Mutating a nanobody against the toxin RelE

The target is RelE, an addiction module toxin from Candidatus Wildermuthbacteria, or possibly one domain of it.

Target sequence: MEFYFWKASDGKLPVKEFIRREIDKQNAGKFWQRLEFFRELSISSMWREQHLGHYDHELDYLRIILKGVYCRIFCIVEGQKCILFHAFIKKGNKIPAKEAKIAKERVRIYKSR

Starting nanobody: QVQLQESGGGLVQAGGSLRLSCTASGRTSTLRPMGWFRQAPGKDREFVAAIRLSDGSTDNAGSVKGRFTISRDNAKNTVYLQMNSLKPEDTAVYYCAADDFSRVEDPDQYSYWGQGTQVTVSS

A model of the two together, with the target as the first chain:
């Protein structure tokens, strides 16, 4: 499976910036290792192993479990390509609607390009 | 968190050779690819060569294959681009790039960039 990081108009990569800013150094290294492992998986394996989840009809998300940190990354799957729009740390049992709103705006911009 | 410094650019005659260097400093422990892109005036930035720091494997653009060689010195966090048999079409600003994730050919996926160094190949 191929991963593509959505790029904002200012040239920044928000998901990468989040990992660098909000995730401790040891867990950040594990995050990149998990993505490298996911690149070797088929899309069907990603769903079957629950590395991907459905949020609603517009968004999917990645589940990346780090030491003491549950990371979620909103995405769209297009063929073999997974486009990453917004990451956050999940602290409760529900994904906050505010996080999904950020991701949906980025998806809208992506589709208008 | 990561700074990249290029050196080694300049003016060279066609058929000549030049070696570019790029040194990474700061938080370098998570870097995976380091590589080179180039941009001629009025053109898009294009991939030249990259090296994966984890295993030393390399990739080259077809236009430079056999002429350019990327290598590294892990002790100095430095990568080199040896450019042989230079042609006028190799004239460009050469940028060093690096990132935490392995996307070697797509410039939009690299987070860390040097300031660029000019390479000019005269006839």
């Amino acid at each position: 499976m191929e991963f593509y990081f959505w790029k904002a108009s200012d040239g920044k990569l928000p998901v990468k910036e989040f990992i660098r800013r909000e995730i401790d150094k040891q867990n950040a290294g594990k995050f990149w290792q998990r993505l490298e492992f996911f690149r070797e998986l088929s899309i069907s394996s990603m769903w079957r192993e629950q590395h991907l989840g459905h949020y609603d009809h517009e968004l999917d998300y990645l589940r990346i479990i780090l030491k003491g940190v549950y990371c979620r990354i909103f995405c769209i799957v297009e063929g073999q390509k997974c486009i990453l729009f917004h990451a956050f740390i999940k602290k409760g049992n529900k994904i906050p609607a505010k996080e999904a709103k950020i991701a949906k705006e980025r998806v809208r911009i992506y589709k208008s390009r | 968190q990561v700074q990249l410094q290029e050196s080694g650019g300049g003016l060279v005659q066609a058929g000549g050779s030049l070696r570019l260097s790029c040194t990474a400093s700061g938080r370098t422990s998570t870097l995976r690819p380091m590589g080179w892109f180039r941009q001629a005036p009025g053109k898009d930035r294009e991939f030249v060569a990259a090296i994966r720091l984890s295993d030393g494997s390399t990739d080259n653009a077809g236009s430079v294959k056999g002429r350019f060689t990327i290598s590294r010195d892990n002790a100095k966090n430095t990568v080199y681009l040896q450019m042989n048999s230079l042609k006028p079409e190799d004239t460009a600003v050469y940028y060093c790039a690096a990132d935490d994730f392995s996307r070697v050919e797509d410039p939009d996926q690299y987070s860390y960039w040097g300031q660029g160094t000019q390479v000019t190949v005269s006839s």

Numbering runs sequentially along each chain, without an antibody scheme. The target's site combines helix residues (Lys16, Arg20, Lys25, Ala28, Gly29, Trp32, Leu35, Glu36, Arg39), strand residues (Phe3, Tyr4, Phe5) and the loop residues Lys7 and Leu13, mixing positive charge with hydrophobic surface.

All structures and binding effects are computed, not measured, and may be mistaken. Every mutation is in the nanobody, and each mutant is compared with the parent, the best design so far.

What does R103F+D108G do in CDR3?

Prediction: The mutant ranks about level, and the parent stays. Arg103 and Asp108 give up salt bridges to target Glu2 and Lys7, and their replacements only graze the target. Either those bridges matter little, or a new hydrogen bond from nanobody Ser102 to target Lys16 helps compensate.

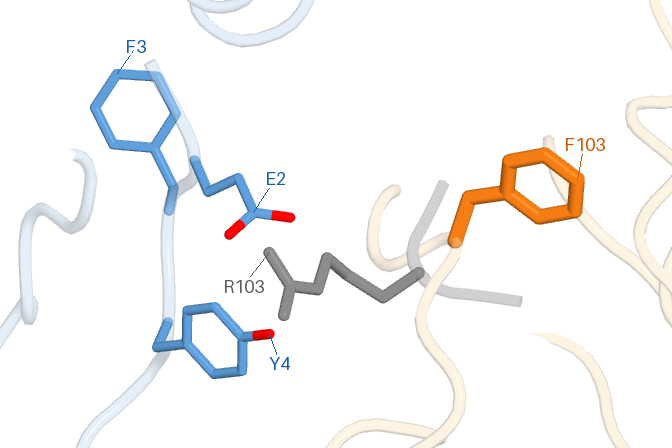
R103F near target Glu2, Phe3 and Tyr4, with the old side chain gray, the new one orange and target residues blue. In every panel, a dashed line is a polar contact in that particular model; the text goes by what most predictions agree on, which may be fewer bonds.

How does D100Q+D108Y, also in CDR3, fare?

Prediction: It ranks far lower, with no reliable binding pose. Asp100 pairs with target Arg20 and rests against target Trp32; neutral glutamine cannot keep that salt bridge. Tyrosine meanwhile replaces an acid with bulk beside target Lys7. Either change could be responsible.

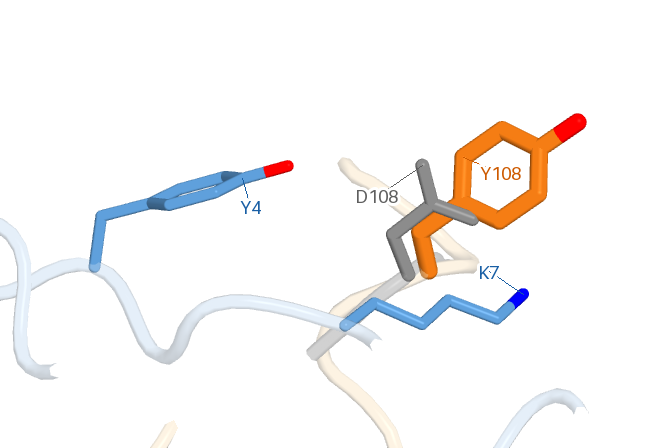
D108Y beside target Tyr4 and Lys7.

What about S102P in CDR3?

Prediction: It is predicted to impair binding. The backbone of Ser102 hydrogen-bonds to target Arg39, which proline merely brushes. Proline restricts backbone geometry and may hold the loop in a less suitable shape.

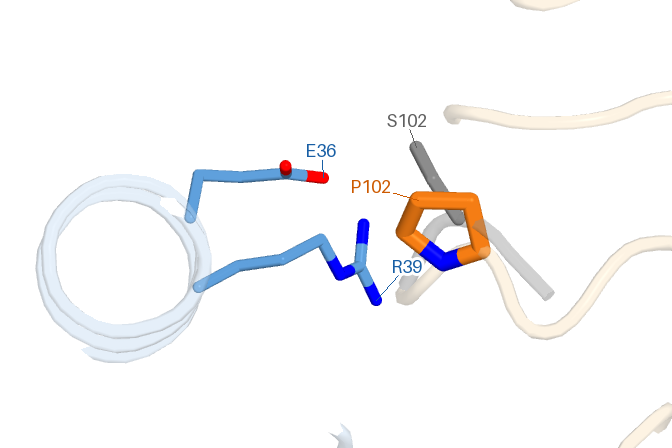
S102P near target Glu36 and Arg39.

What follows from T30R+D108R, in CDR1 and CDR3?

Prediction: The mutant underperforms badly in silico, and no dependable pose emerges. Thr30 lightly touches target Gly29 and Trp32, while Asp108 pairs with target Lys7. Adding long, positive side chains against a site rich in lysine and arginine plausibly causes repulsion or crowding.

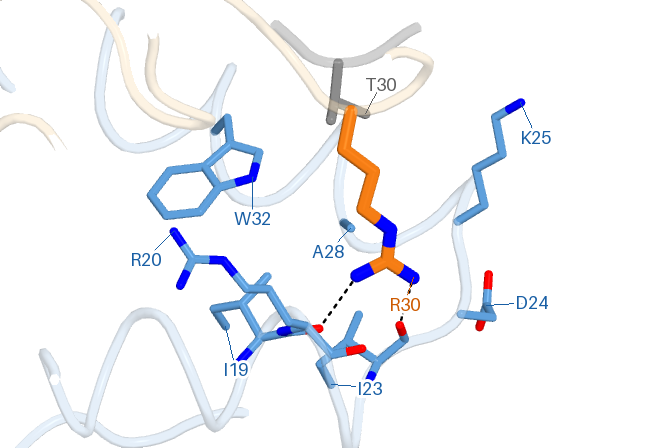
T30R among target residues including Arg20, Lys25, Ala28 and Trp32.

How does D99F+S111T in CDR3 compare?

Prediction: It ranks much lower, and its placement is uncertain. In the parent, Asp99 forms salt bridges with target Lys16 and Arg20, and Ser111 hydrogen-bonds to that arginine. Threonine keeps a hydroxyl, so losing the acid is the likelier cause, though neither mutation is tested alone.

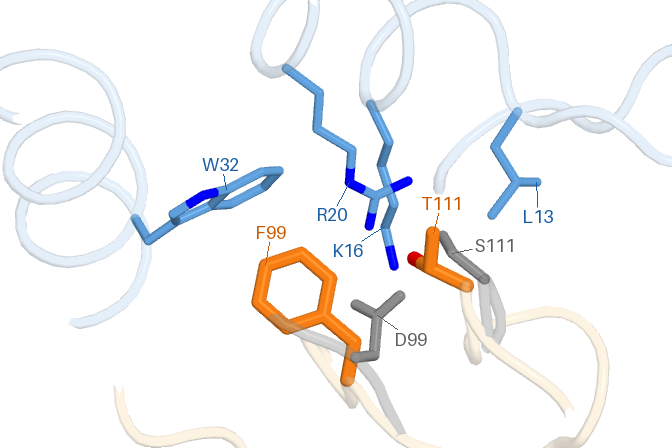
D99F+S111T laid onto the parent's pose, with target Leu13, Lys16, Arg20 and Trp32.

What happens with S29D+T30N+D100E, spanning CDR1 and CDR3?

Prediction: It is predicted to improve binding and becomes the parent. Asp29 turns a glancing contact with target Lys25 into a salt bridge, and Asn30 settles against target Trp32. The longer Glu100 keeps its predecessor's contacts with target Arg20 and Trp32, and framework Gln1 now meets that arginine. Extra negative charge suits this basic surface, but the credit cannot be divided.

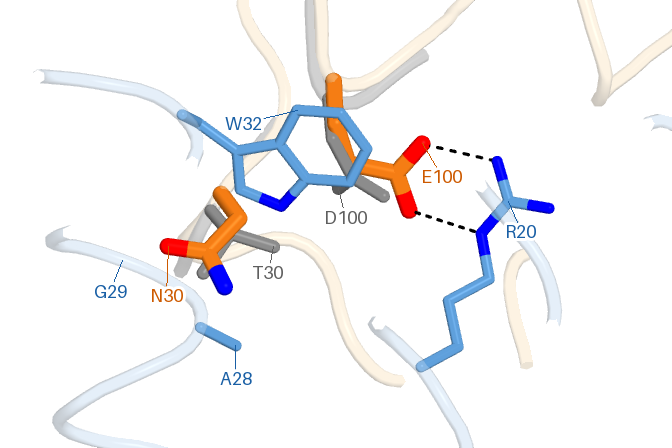
D100E and T30N with target Arg20, Ala28, Gly29 and Trp32.

What does Y110V do in CDR3?

Prediction: It outperforms the parent in silico and is carried forward. Neither tyrosine nor valine steadily touches the target. Nanobody Asp99 even loses its salt bridge to target Arg20, keeping the one to Lys16. The contacts do not explain the gain; an effect on loop shape is possible.

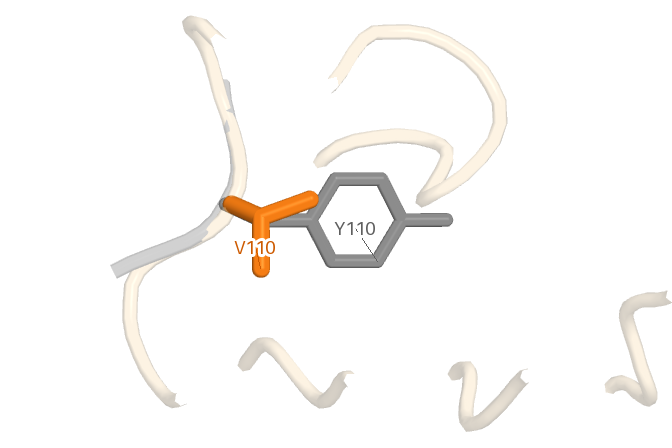
Y110V, with no target residue close enough to draw.

And R32V in CDR1?

Prediction: This mutant ranks lower. Nanobody Arg32 lies against target Glu36, which the short valine hardly reaches. A long, positive side chain seems better matched to this acidic spot.

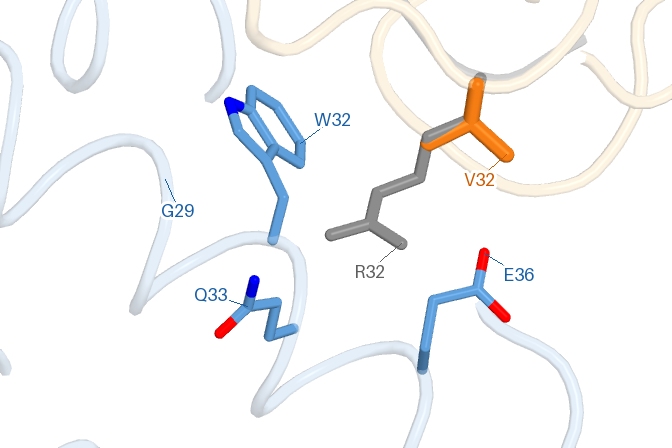
R32V near target Gly29, Trp32, Gln33 and Glu36.

What is the effect of D99K+Y112N in CDR3?

Prediction: It is predicted to impair binding severely, leaving no trustworthy pose. Lysine puts a positive charge where Asp99 pairs with target Lys16, and asparagine may be too short to keep Tyr112's hydrogen bond to target Arg20. Both could contribute.

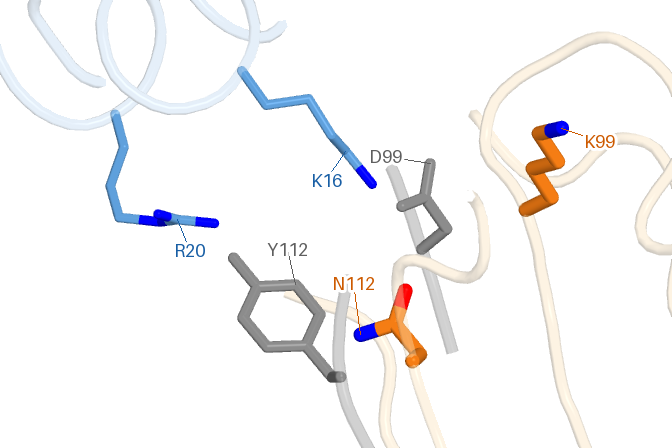
D99K+Y112N with target Lys16 and Arg20.

What if N30T restores the original CDR1 residue?

Prediction: The ranking is essentially unchanged, and the parent keeps Asn30. Threonine loses the steady contact with target Trp32 at no evident cost, suggesting that Asn30 is not the main source of the earlier triple mutant's gain.

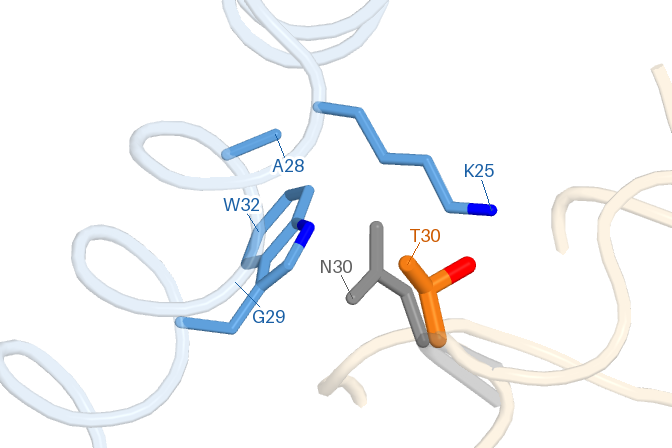
N30T near target Lys25, Ala28, Gly29 and Trp32.

How does Q109M in CDR3 fare?

Prediction: It ranks far below the parent. Gln109 nestles against target Tyr4 and Phe5 and hydrogen-bonds to the Phe5 backbone. Methionine loses these contacts, retaining only a backbone hydrogen bond to target Lys16, and CDR1 contacts with target Lys25 and Glu36 also disappear. Methionine is similar in size, so glutamine's amide probably anchors the loop to the strand.

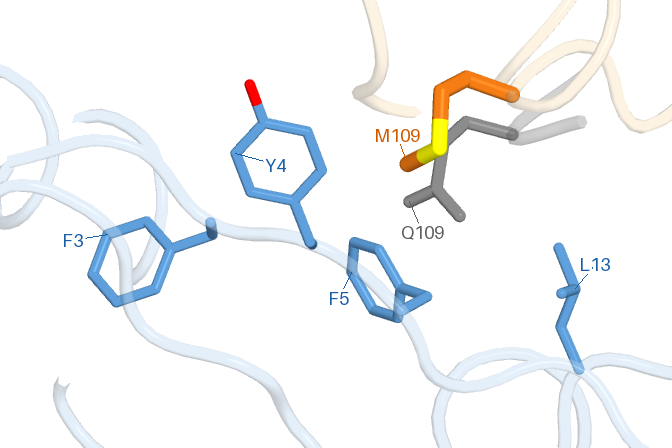
Q109M with target Phe3, Tyr4, Phe5 and Leu13.

What comes of P33E+P107R, in CDR1 and CDR3?

Prediction: The mutant ranks higher and becomes the parent. Neither position steadily contacts the target, before or after. Nanobody Asp108 trades its salt bridge with target Lys7 for a backbone hydrogen bond, and Tyr112 regains packing against target Arg20. However, nanobody Asp29 loses target Lys25, and nanobody Arg32 approaches the like-charged target Arg39. Removing prolines may let the loops resettle, but these mixed changes give no clear explanation.

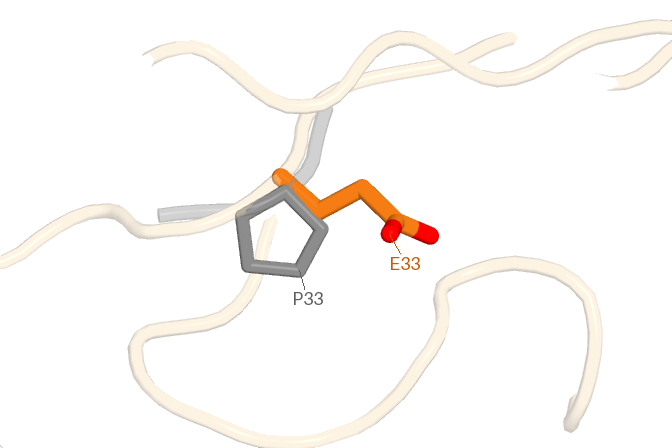
P33E, with no target residue near enough to show.

What about D29T+D99E+D108E, across the same loops?

Prediction: It underperforms in silico. Position 29 stays out of steady contact, Glu99 keeps the salt bridge to target Lys16, and Glu108 restores one to target Lys7. Nanobody Arg27 also packs against target Lys25. The contacts leave the decline unexplained; an added salt bridge does not ensure a higher rank.

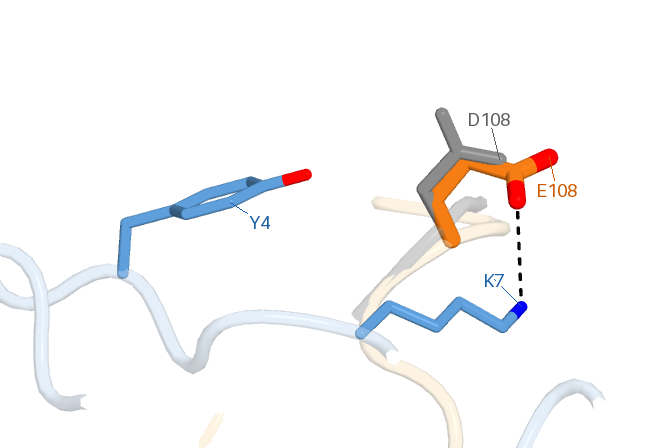
D108E beside target Tyr4 and Lys7.

How does Q109F+Y112D in CDR3 compare?

Prediction: It ranks far lower, and the pose shifts. Phe109 sits against the target's Tyr4, Ile83 and Tyr110, without glutamine's hydrogen bond to the Phe5 backbone. Asp112 loses tyrosine's hold on target Arg20 despite its complementary charge. The result fits a need for the amide at 109, though both mutations may contribute.

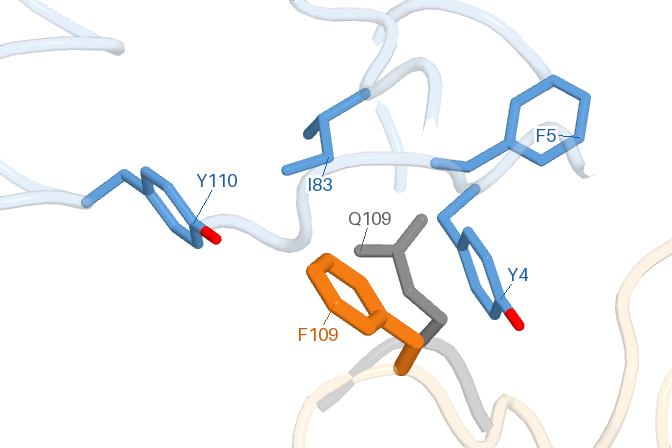
Q109F with target Tyr4, Phe5, Ile83 and Tyr110, the old binder laid onto the new pose.

What does N30R+R103S do in CDR1 and CDR3?

Prediction: It is predicted to impair binding. Arg30 exchanges asparagine's packing on target Trp32 for a hydrogen bond to the target Lys25 backbone, while position 103 has no steady contact either way. Nanobody Arg27 and Tyr112 lose contacts with target Arg20. Arginine may fit poorly beside this basic helix, but it is never tested alone.

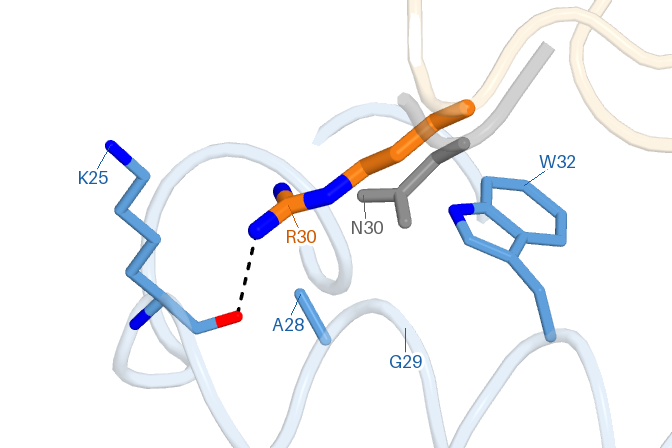
N30R near target Lys25, Ala28, Gly29 and Trp32.

What happens with R32Y+E100D, again in CDR1 and CDR3?

Prediction: The mutant underperforms by a wide margin in silico. Tyr32 scarcely touches target Glu36, with which arginine forms a salt bridge in the parent. Asp100 still pairs with target Arg20 but no longer packs on target Trp32. Losing arginine probably hurts, as with R32V, and the shorter acid may add to the cost.

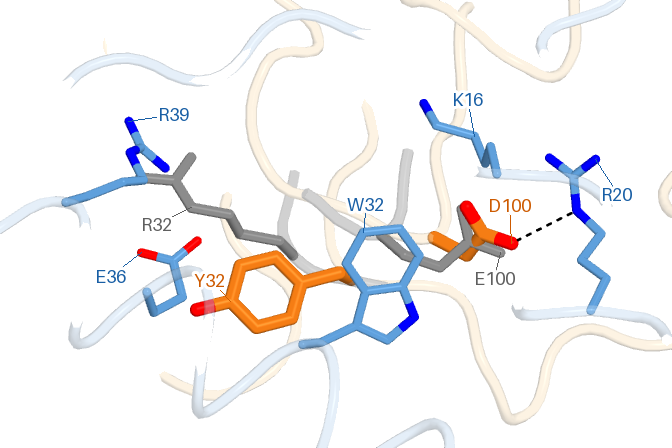
R32Y+E100D with target Lys16, Arg20, Trp32, Glu36 and Arg39.

What follows from E100L+F101I in CDR3?

Prediction: It ranks much lower, with no credible pose. Leucine cannot replace Glu100's salt bridge to target Arg20. Phe101 lies among target Phe3, Phe5, Trp32, Leu35, Glu36 and Arg39, a space that the smaller, branched isoleucine probably fills poorly. The two effects cannot be separated.

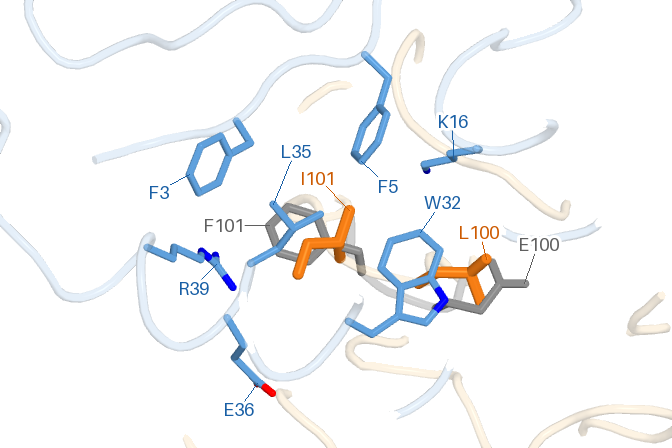
F101I and E100L among target Phe3, Phe5, Lys16, Trp32, Leu35, Glu36 and Arg39.

The best design carries S29D+T30N+P33E+D100E+P107R+Y110V. It ranks far higher than the start, and its interface is predicted with confidence.

Final nanobody: QVQLQESGGGLVQAGGSLRLSCTASGRTDNLREMGWFRQAPGKDREFVAAIRLSDGSTDNAGSVKGRFTISRDNAKNTVYLQMNSLKPEDTAVYYCAADEFSRVEDRDQVSYWGQGTQVTVSS

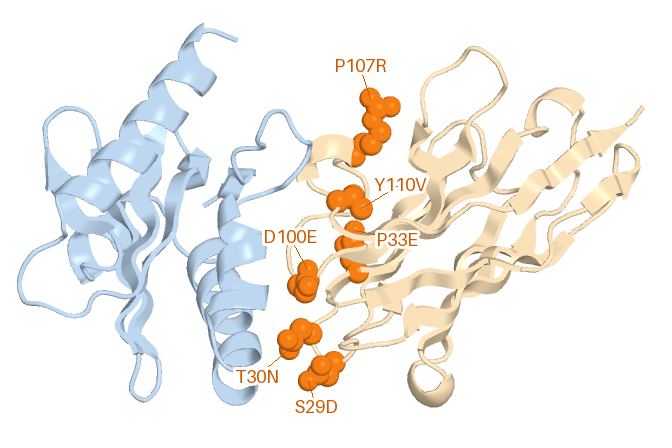
The final complex, with the target pale blue, the nanobody pale orange and side chains that differ from the start as orange spheres.

The predictions favor an interface carried mainly by CDR3: acids at 99 and 100 facing target Lys16 and Arg20, a phenylalanine at 101 in the hydrophobic patch by target Trp32, and a glutamine at 109 bonded to the target Phe5 backbone. Nanobody Ser111 and Tyr112 add hydrogen bonds to target Arg20, while CDR1 Arg32 complements target Glu36. The case for Gln109, Arg32 and Ser102 rests on single mutations; that for the others rests on combined changes and modelled contacts.

The predictions disfavor proline at 102, hydrophobic replacements at 32 or 109, and mutants that remove the acids at 99 and 100 or put arginine at 30. Salt bridges to target Glu2, Lys7 and Lys25 appear dispensable. Loop positions without steady target contact also deserve attention, since the predictions favor valine at 110 and the joint replacement of prolines 33 and 107.